Target (Listeria ABM domain-containing protein): MLHIEARITIKAEQTNAFLQAAQEVIAATRAEVGNHGYELVQSTENETVYYMLEKWEDMDAITKHNESKHFKNFQKLAANFVAKPLEIAVLTPIER

Starting binder (a nanobody): EVQLVESGGGLVQAGGSLRLSCVASGIKTGLFYLAWYRQPPGNERDWVATINTELILYADSVKGRFTVSRDNAKNTLYLQMNSLEPEDTATYYCWDEFRNIWGQGTLVTVSS

Co-folded model of the target and the binder:
Amino acid sequence: MLHIEARITIKAEQTNAFLQAAQEVIAATRAEVGNHGYELVQSTENETVYYMLEKWEDMDAITKHNESKHFKNFQKLAANFVAKPLEIAVLTPIER
Amino acid sequence: EVQLVESGGGLVQAGGSLRLSCVASGIKTGLFYLAWYRQPPGNERDWVATINTELILYADSVKGRFTVSRDNAKNTLYLQMNSLEPEDTATYYCWDEFRNIWGQGTLVTVSS
């Protein structure tokens, strides 16, 4: 199981375009076989900062996601609404 | 093991052009989250350009002069630098953000 935290910083005037694009990519991503979670949350400290919290089976699942049509479409739209590049952390759960 | 190796740096006069390459080895999956950074002498690394799957972004200081691209068949990231200025003098690094791997850097010196 791999986790991804993707920090998404938005141009404030593009928030609605971002949220509309996000709804579509979230729905399609959750239907991917190797996806175990895909949730958009907002920073309590900066309303223009969002995080996509992701859970993936393995690296193959993440690779298929990055090559998917729905993610590529989201990335094409992202040029219009992000204020800076996406910031990604790839994480493993702590097992007890 | 994944490694990144930059090349193409050198000495060039102001107004000139250079093309940097970053070759990735040991990659089993595609290159999805790649960036160029630069470190001017005596300063911290500054972001230059990003190329994710379909998202391409540039720092304001290089817009219109620099172009980032990649060749997936060769696992290579490129930075075409045109209209170079002395302020572009720096060591240029490629970064695979997804794997958090940096290259060794290639030095670009722009003389007036």

The site combines a helical stretch of the target, from Met59 to Ala79, with a loop carrying Val82 and Pro85 and a strand carrying Ile88 and Val90. The binder's CDR1 faces target Thr63 and Asn66, CDR2 lies near Gln75, and CDR3 meets the strand and Met59. Numbering is sequential along each chain, not by an antibody scheme. All structures, and all judgments of whether binding rises, falls or holds, are computed rather than measured.

The first mutant combines Thr50 to Val with Glu97 to Pro. Binder Thr50 rests on target Pro85, while Glu97 lies against Ile88 and hydrogen-bonds to its backbone. In the prediction, the pair seems to hurt badly. Val50 keeps the Pro85 contact, but Pro97 only grazes the strand, and binder Tyr33 trades its bond to target Asn66 for one to the Leu86 backbone. The lost Ile88 bond is a plausible cause, though neither substitution is isolated.

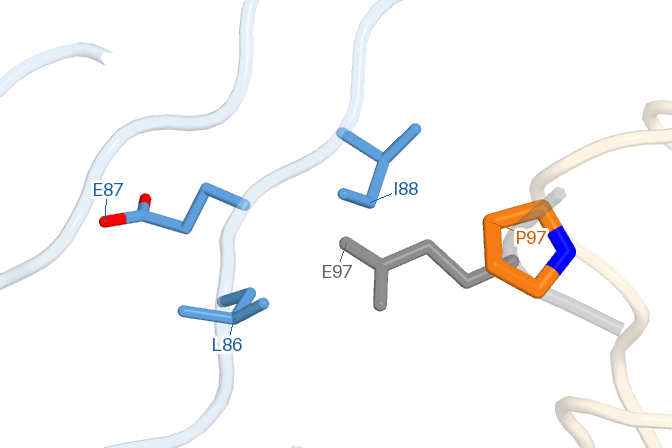
Glu97 to Pro near target Leu86, Glu87 and Ile88, with the old side chain gray, the new one orange and target residues blue. Dashes in these pictures mark polar contacts in a single prediction; some don't hold up in repeat predictions, and the text doesn't count them.

Thr29 to Tyr comes with Thr53 to Gly. Binder Thr29 touches target Thr63, and Thr53 lies against Lys72 and Gln75. Together the substitutions are predicted to strengthen binding, and this mutant becomes the running best. Tyr29 reaches target Met59, Gly53 makes little contact, and a backbone hydrogen bond to Gln75 passes from binder Leu55 to Asn52. The ring's cover of methionine or a resettled CDR2 could account for the gain.

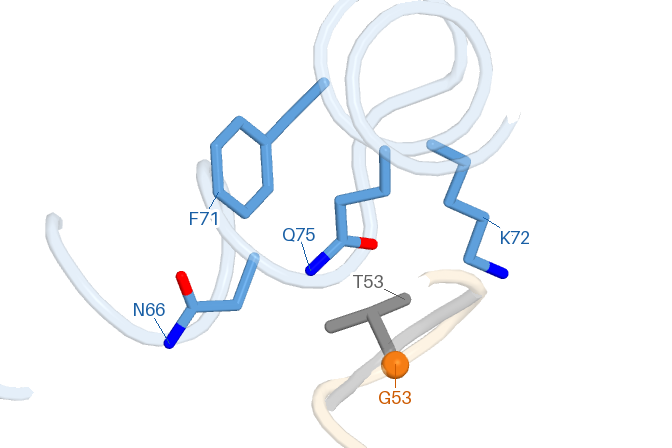
Thr53 to Gly near target Asn66, Phe71, Lys72 and Gln75.

Phe98 to Asp replaces a ring that sits among target Met59, Ile62, Ile88 and Val90. There is reason to expect that it makes binding much weaker. The mutant cannot be placed reliably on the target, probably because a small, charged side chain is ill suited to this hydrophobic patch.

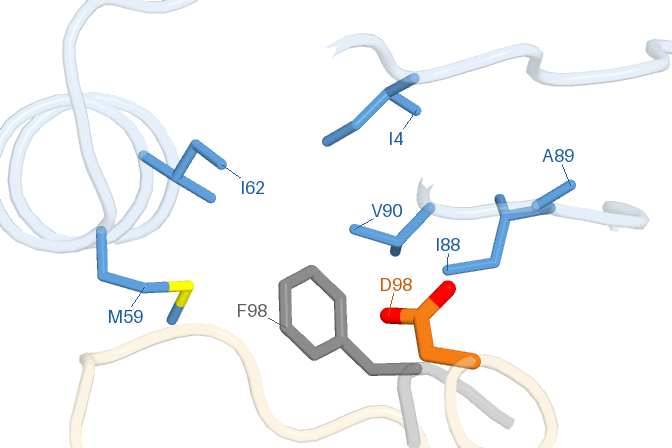
Phe98 to Asp, laid onto the earlier design's pose, with target Ile4, Met59, Ile62, Ile88, Ala89 and Val90.

Phe32 to His is paired with Leu57 to Phe. Binder Phe32 contacts target Thr63 and Asn66, and Leu57 contacts Ala79, Val82 and Pro85. Carrying both, the binder forms a modelled interaction far weaker than that of the running best. His32 hydrogen-bonds to target Glu67 but leaves Thr63, and Phe57 exchanges Ala79 for Lys84. Binder Glu54 and Leu55 also lose helix contacts, so the bulkier ring may displace CDR2.

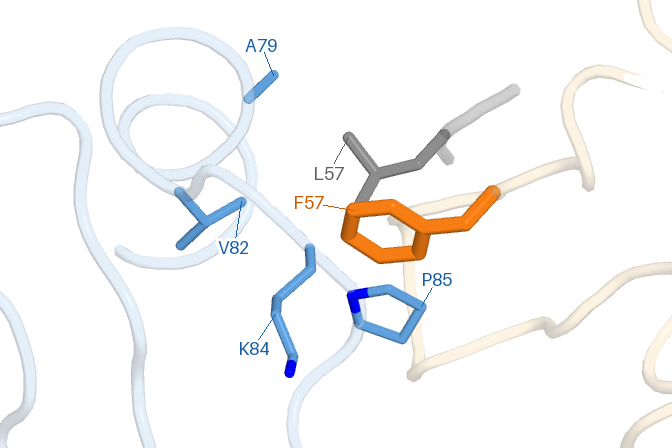
Leu57 to Phe near target Ala79, Val82, Lys84 and Pro85.

Tyr29 to Phe and Gly53 to Asn alter a residue on target Met59 and one that only brushes Gln75. Evaluated computationally, the pair hurts binding. Phe29 stays on Met59, and Asn53 hydrogen-bonds to target Asn66 and Gln75, while binder Glu54 loses its backbone bond to Gln75. The new bonds may not repay the loss of glycine's flexibility, although the missing tyrosine hydroxyl could also matter.

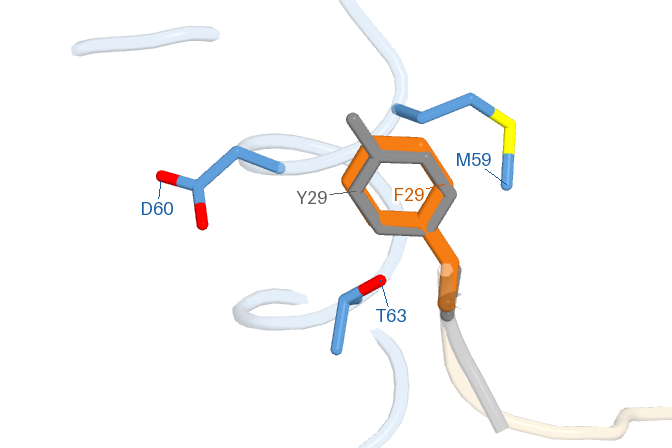
Tyr29 to Phe near target Met59, Asp60 and Thr63.

Leu55 to Thr shortens a side chain lodged among target Gln75, Ala78, Ala79 and Leu86. The computed verdict is a large loss. Thr55 hydrogen-bonds to the Gln75 backbone but keeps only the Ala79 packing, which suggests that one polar bond cannot replace leucine's nonpolar bulk here.

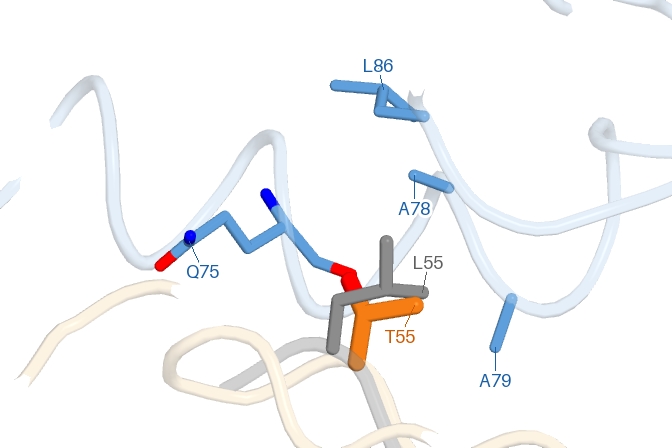
Leu55 to Thr near target Gln75, Ala78, Ala79 and Leu86.

Asn52 to Arg is combined with Gly53 to Pro. Binder Asn52 bonds through its backbone to target Gln75, which Gly53 scarcely reaches. The combination seems, in the model, to hurt severely. No dependable binding pose emerges, so contacts offer no explanation. Arginine's size or proline's rigidity might disrupt the turn.

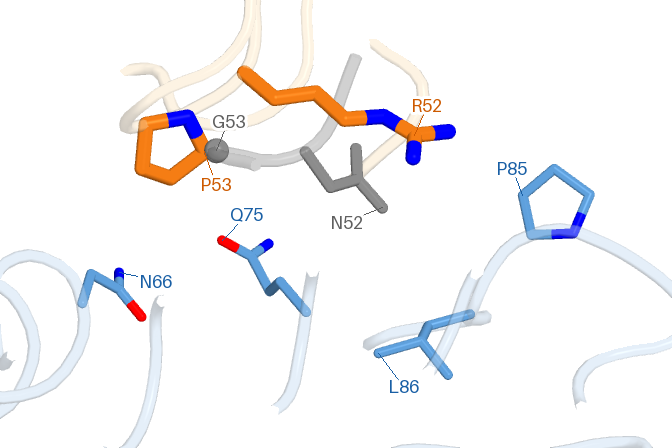
Asn52 to Arg and Gly53 to Pro, with target Asn66, Gln75, Pro85 and Leu86.

Leu57 to Val trims the side chain spanning target Ala79, Val82 and Pro85. It is predicted to weaken binding greatly. Val57 only skims Val82 and Pro85, and binder Leu55 slips off target Leu86. Valine appears too short, and the earlier Phe57 mutant gives no sign that a larger residue helps.

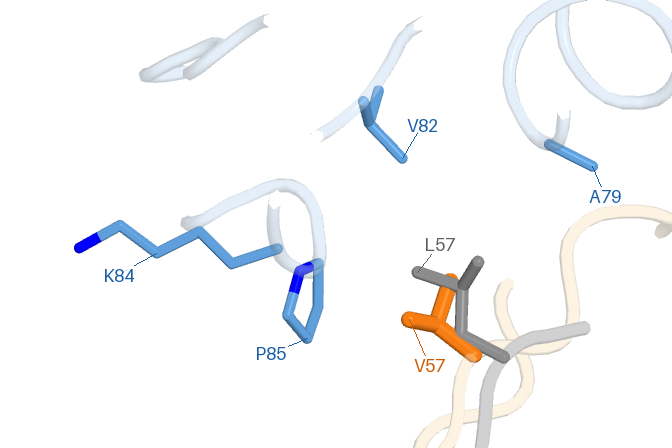
Leu57 to Val near target Ala79, Val82, Lys84 and Pro85.

Phe32 to His, now alone, again changes the ring on target Thr63 and Asn66. There is reason to expect weaker binding. His32 touches Asn66 and Glu67 but not Thr63, and the smaller, more polar ring probably covers the helix less well. The drop is milder than in the earlier pair, implying that Phe57 added a cost of its own.

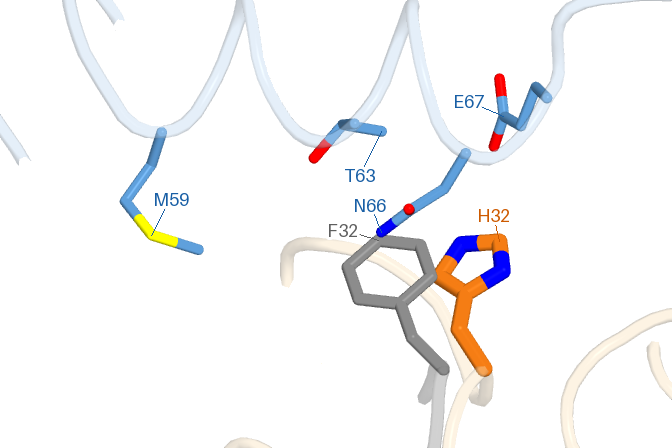
Phe32 to His near target Met59, Thr63, Asn66 and Glu67.

Tyr29 to His and Asn52 to Asp change residues that contact target Met59 and Gln75, respectively. With both, the predicted interaction roughly matches that of the running best, which is retained. His29 keeps Met59 and hydrogen-bonds to target Asp60 and Thr63, Asp52 adds a side-chain bond to Gln75, and binder Leu55 loses target Leu86. The new bonds may merely replace bonds to water, or the two effects may cancel.

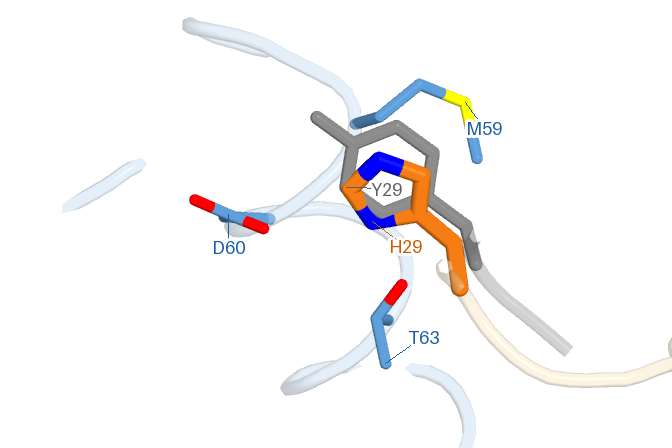
Tyr29 to His near target Met59, Asp60 and Thr63.

Glu97 to Tyr replaces the residue that lies along target Glu87 and Ile88 and bonds to the Ile88 backbone. On evaluation, it greatly hurts predicted binding. The complex has no trustworthy pose, perhaps because a bulky ring cannot reproduce the carboxylate's hold on the strand.

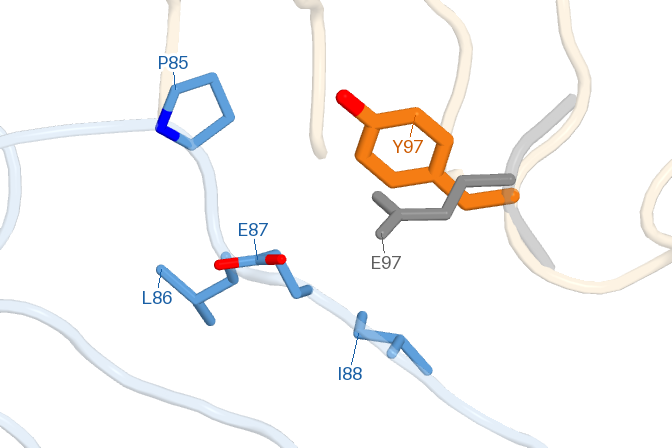
Glu97 to Tyr, with target Pro85, Leu86, Glu87 and Ile88.

Phe32 to Ser removes the ring from target Thr63 and Asn66. The modelled verdict is a heavy loss. Ser32 makes no lasting target contact. The decline from phenylalanine through histidine to serine suggests that this position needs a broad, nonpolar face.

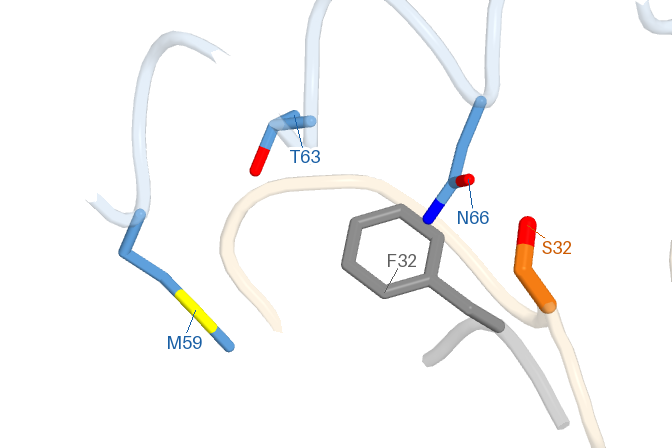
Phe32 to Ser near target Met59, Thr63 and Asn66.

Gly30 to Pro changes a CDR1 residue with no persistent target contact. It seems to help predicted binding and is carried into the running best. Pro30 settles against target Thr63, and its ring may also stiffen the loop in a shape suited to the helix.

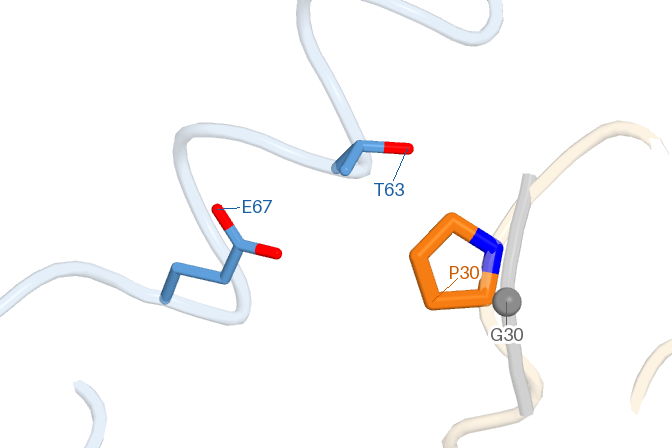
Gly30 to Pro near target Thr63 and Glu67.

Asn100 to Lys changes a CDR3 residue that likewise has no stable target contact. It strengthens computed binding and joins the running best. Lys100 hydrogen-bonds to the target Ile88 backbone, and binder Tyr33 gains packing on Asn66, although Leu55 and Leu57 lose touch with target Leu86 and Pro85, respectively. Lysine's length probably lets its amine reach a backbone carbonyl beyond the range of asparagine.

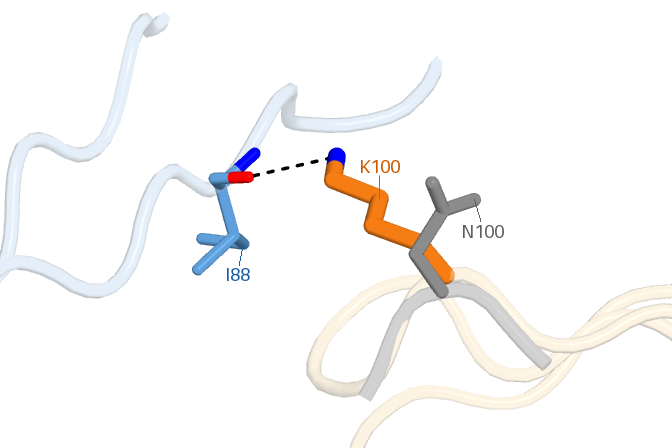
Asn100 to Lys near target Ile88.

Glu97 to Ile and Lys100 to Trp replace both residues bonded to the target Ile88 backbone. There is reason to expect far weaker binding. The new side chains only graze Ile88, and binder Leu55 and Leu57 regain target Leu86 and Pro85 without rescuing the mutant. This part of the strand appears to need polar partners despite its hydrophobic side chain.

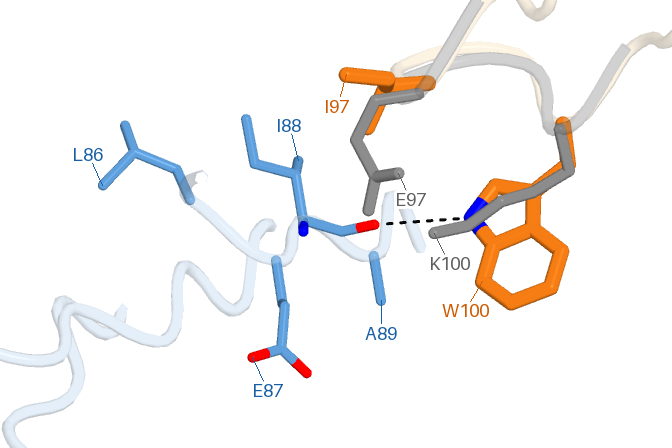
Glu97 to Ile and Lys100 to Trp near target Leu86, Glu87, Ile88 and Ala89.

Glu97 to Arg reverses the charge of a side chain bonded to target Ile88. Carrying it, the binder is predicted to interact much more weakly than the running best. Arg97 bonds to the target Leu86 backbone instead, and binder Phe98 loses target Ile62. Like proline, tyrosine and isoleucine, arginine probably cannot stand in for glutamate as an acceptor for the Ile88 backbone amide.

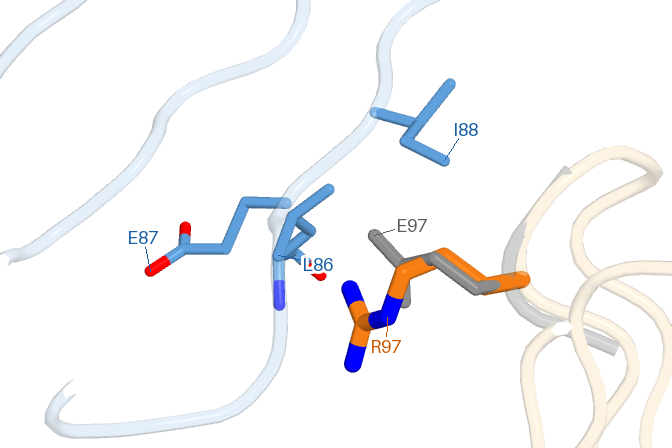
Glu97 to Arg near target Leu86, Glu87 and Ile88.

Tyr33 to Asn accompanies Phe98 to Lys. Binder Tyr33 lies against and hydrogen-bonds to target Asn66, while Phe98 covers Met59, Ile62 and Val90. In the computed evaluation, the pair hurts binding sharply. Both replacements make only glancing contacts. A charge at position 98 again appears unsuitable, but the share due to losing Tyr33 cannot be separated.

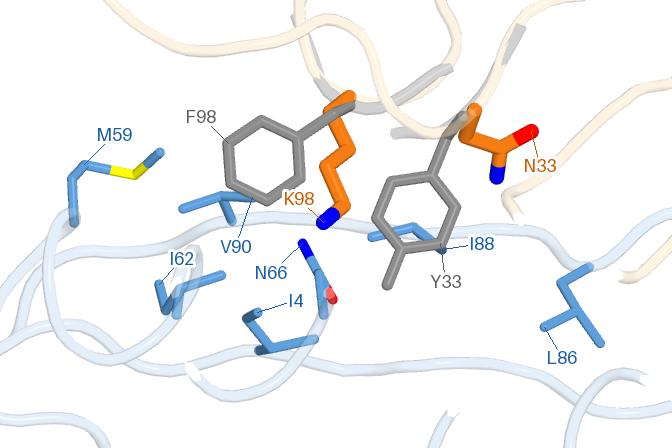
Phe98 to Lys and Tyr33 to Asn near target Ile4, Met59, Ile62, Asn66, Leu86, Ile88 and Val90.

The best design overall carries Thr29 to Tyr, Gly30 to Pro, Thr53 to Gly and Asn100 to Lys. It is predicted to bind far better than the starting nanobody, with a confidently modelled interface.

Final binder: EVQLVESGGGLVQAGGSLRLSCVASGIKYPLFYLAWYRQPPGNERDWVATINGELILYADSVKGRFTVSRDNAKNTLYLQMNSLEPEDTATYYCWDEFRKIWGQGTLVTVSS

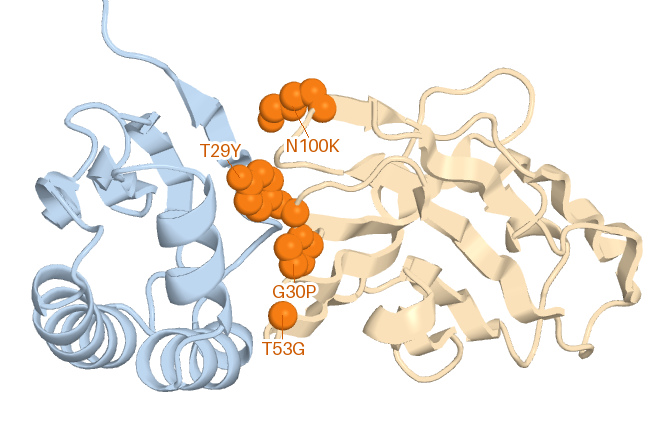
The whole final complex, with the target pale blue, the binder pale orange and side chains that differ from the start as orange spheres.

The predictions favor a binder that covers the target's nonpolar surfaces and hydrogen-bonds to its strand. Binder Phe98 suits the patch of target Met59, Ile62 and Val90, and Phe32 with Pro30 suits the helix around Thr63. Leucines at binder positions 55 and 57 fit the region from target Ala78 to Val82, while Glu97 and Lys100 secure the Ile88 backbone. Binder Tyr29 on target Met59, Tyr33 on Asn66 and Gly53 in the CDR2 turn are worth keeping, though none is tested alone. The predictions disfavor charge at position 98, smaller side chains at 32, 55 and 57, every tested replacement of Glu97, and trading close packing for an extra hydrogen bond.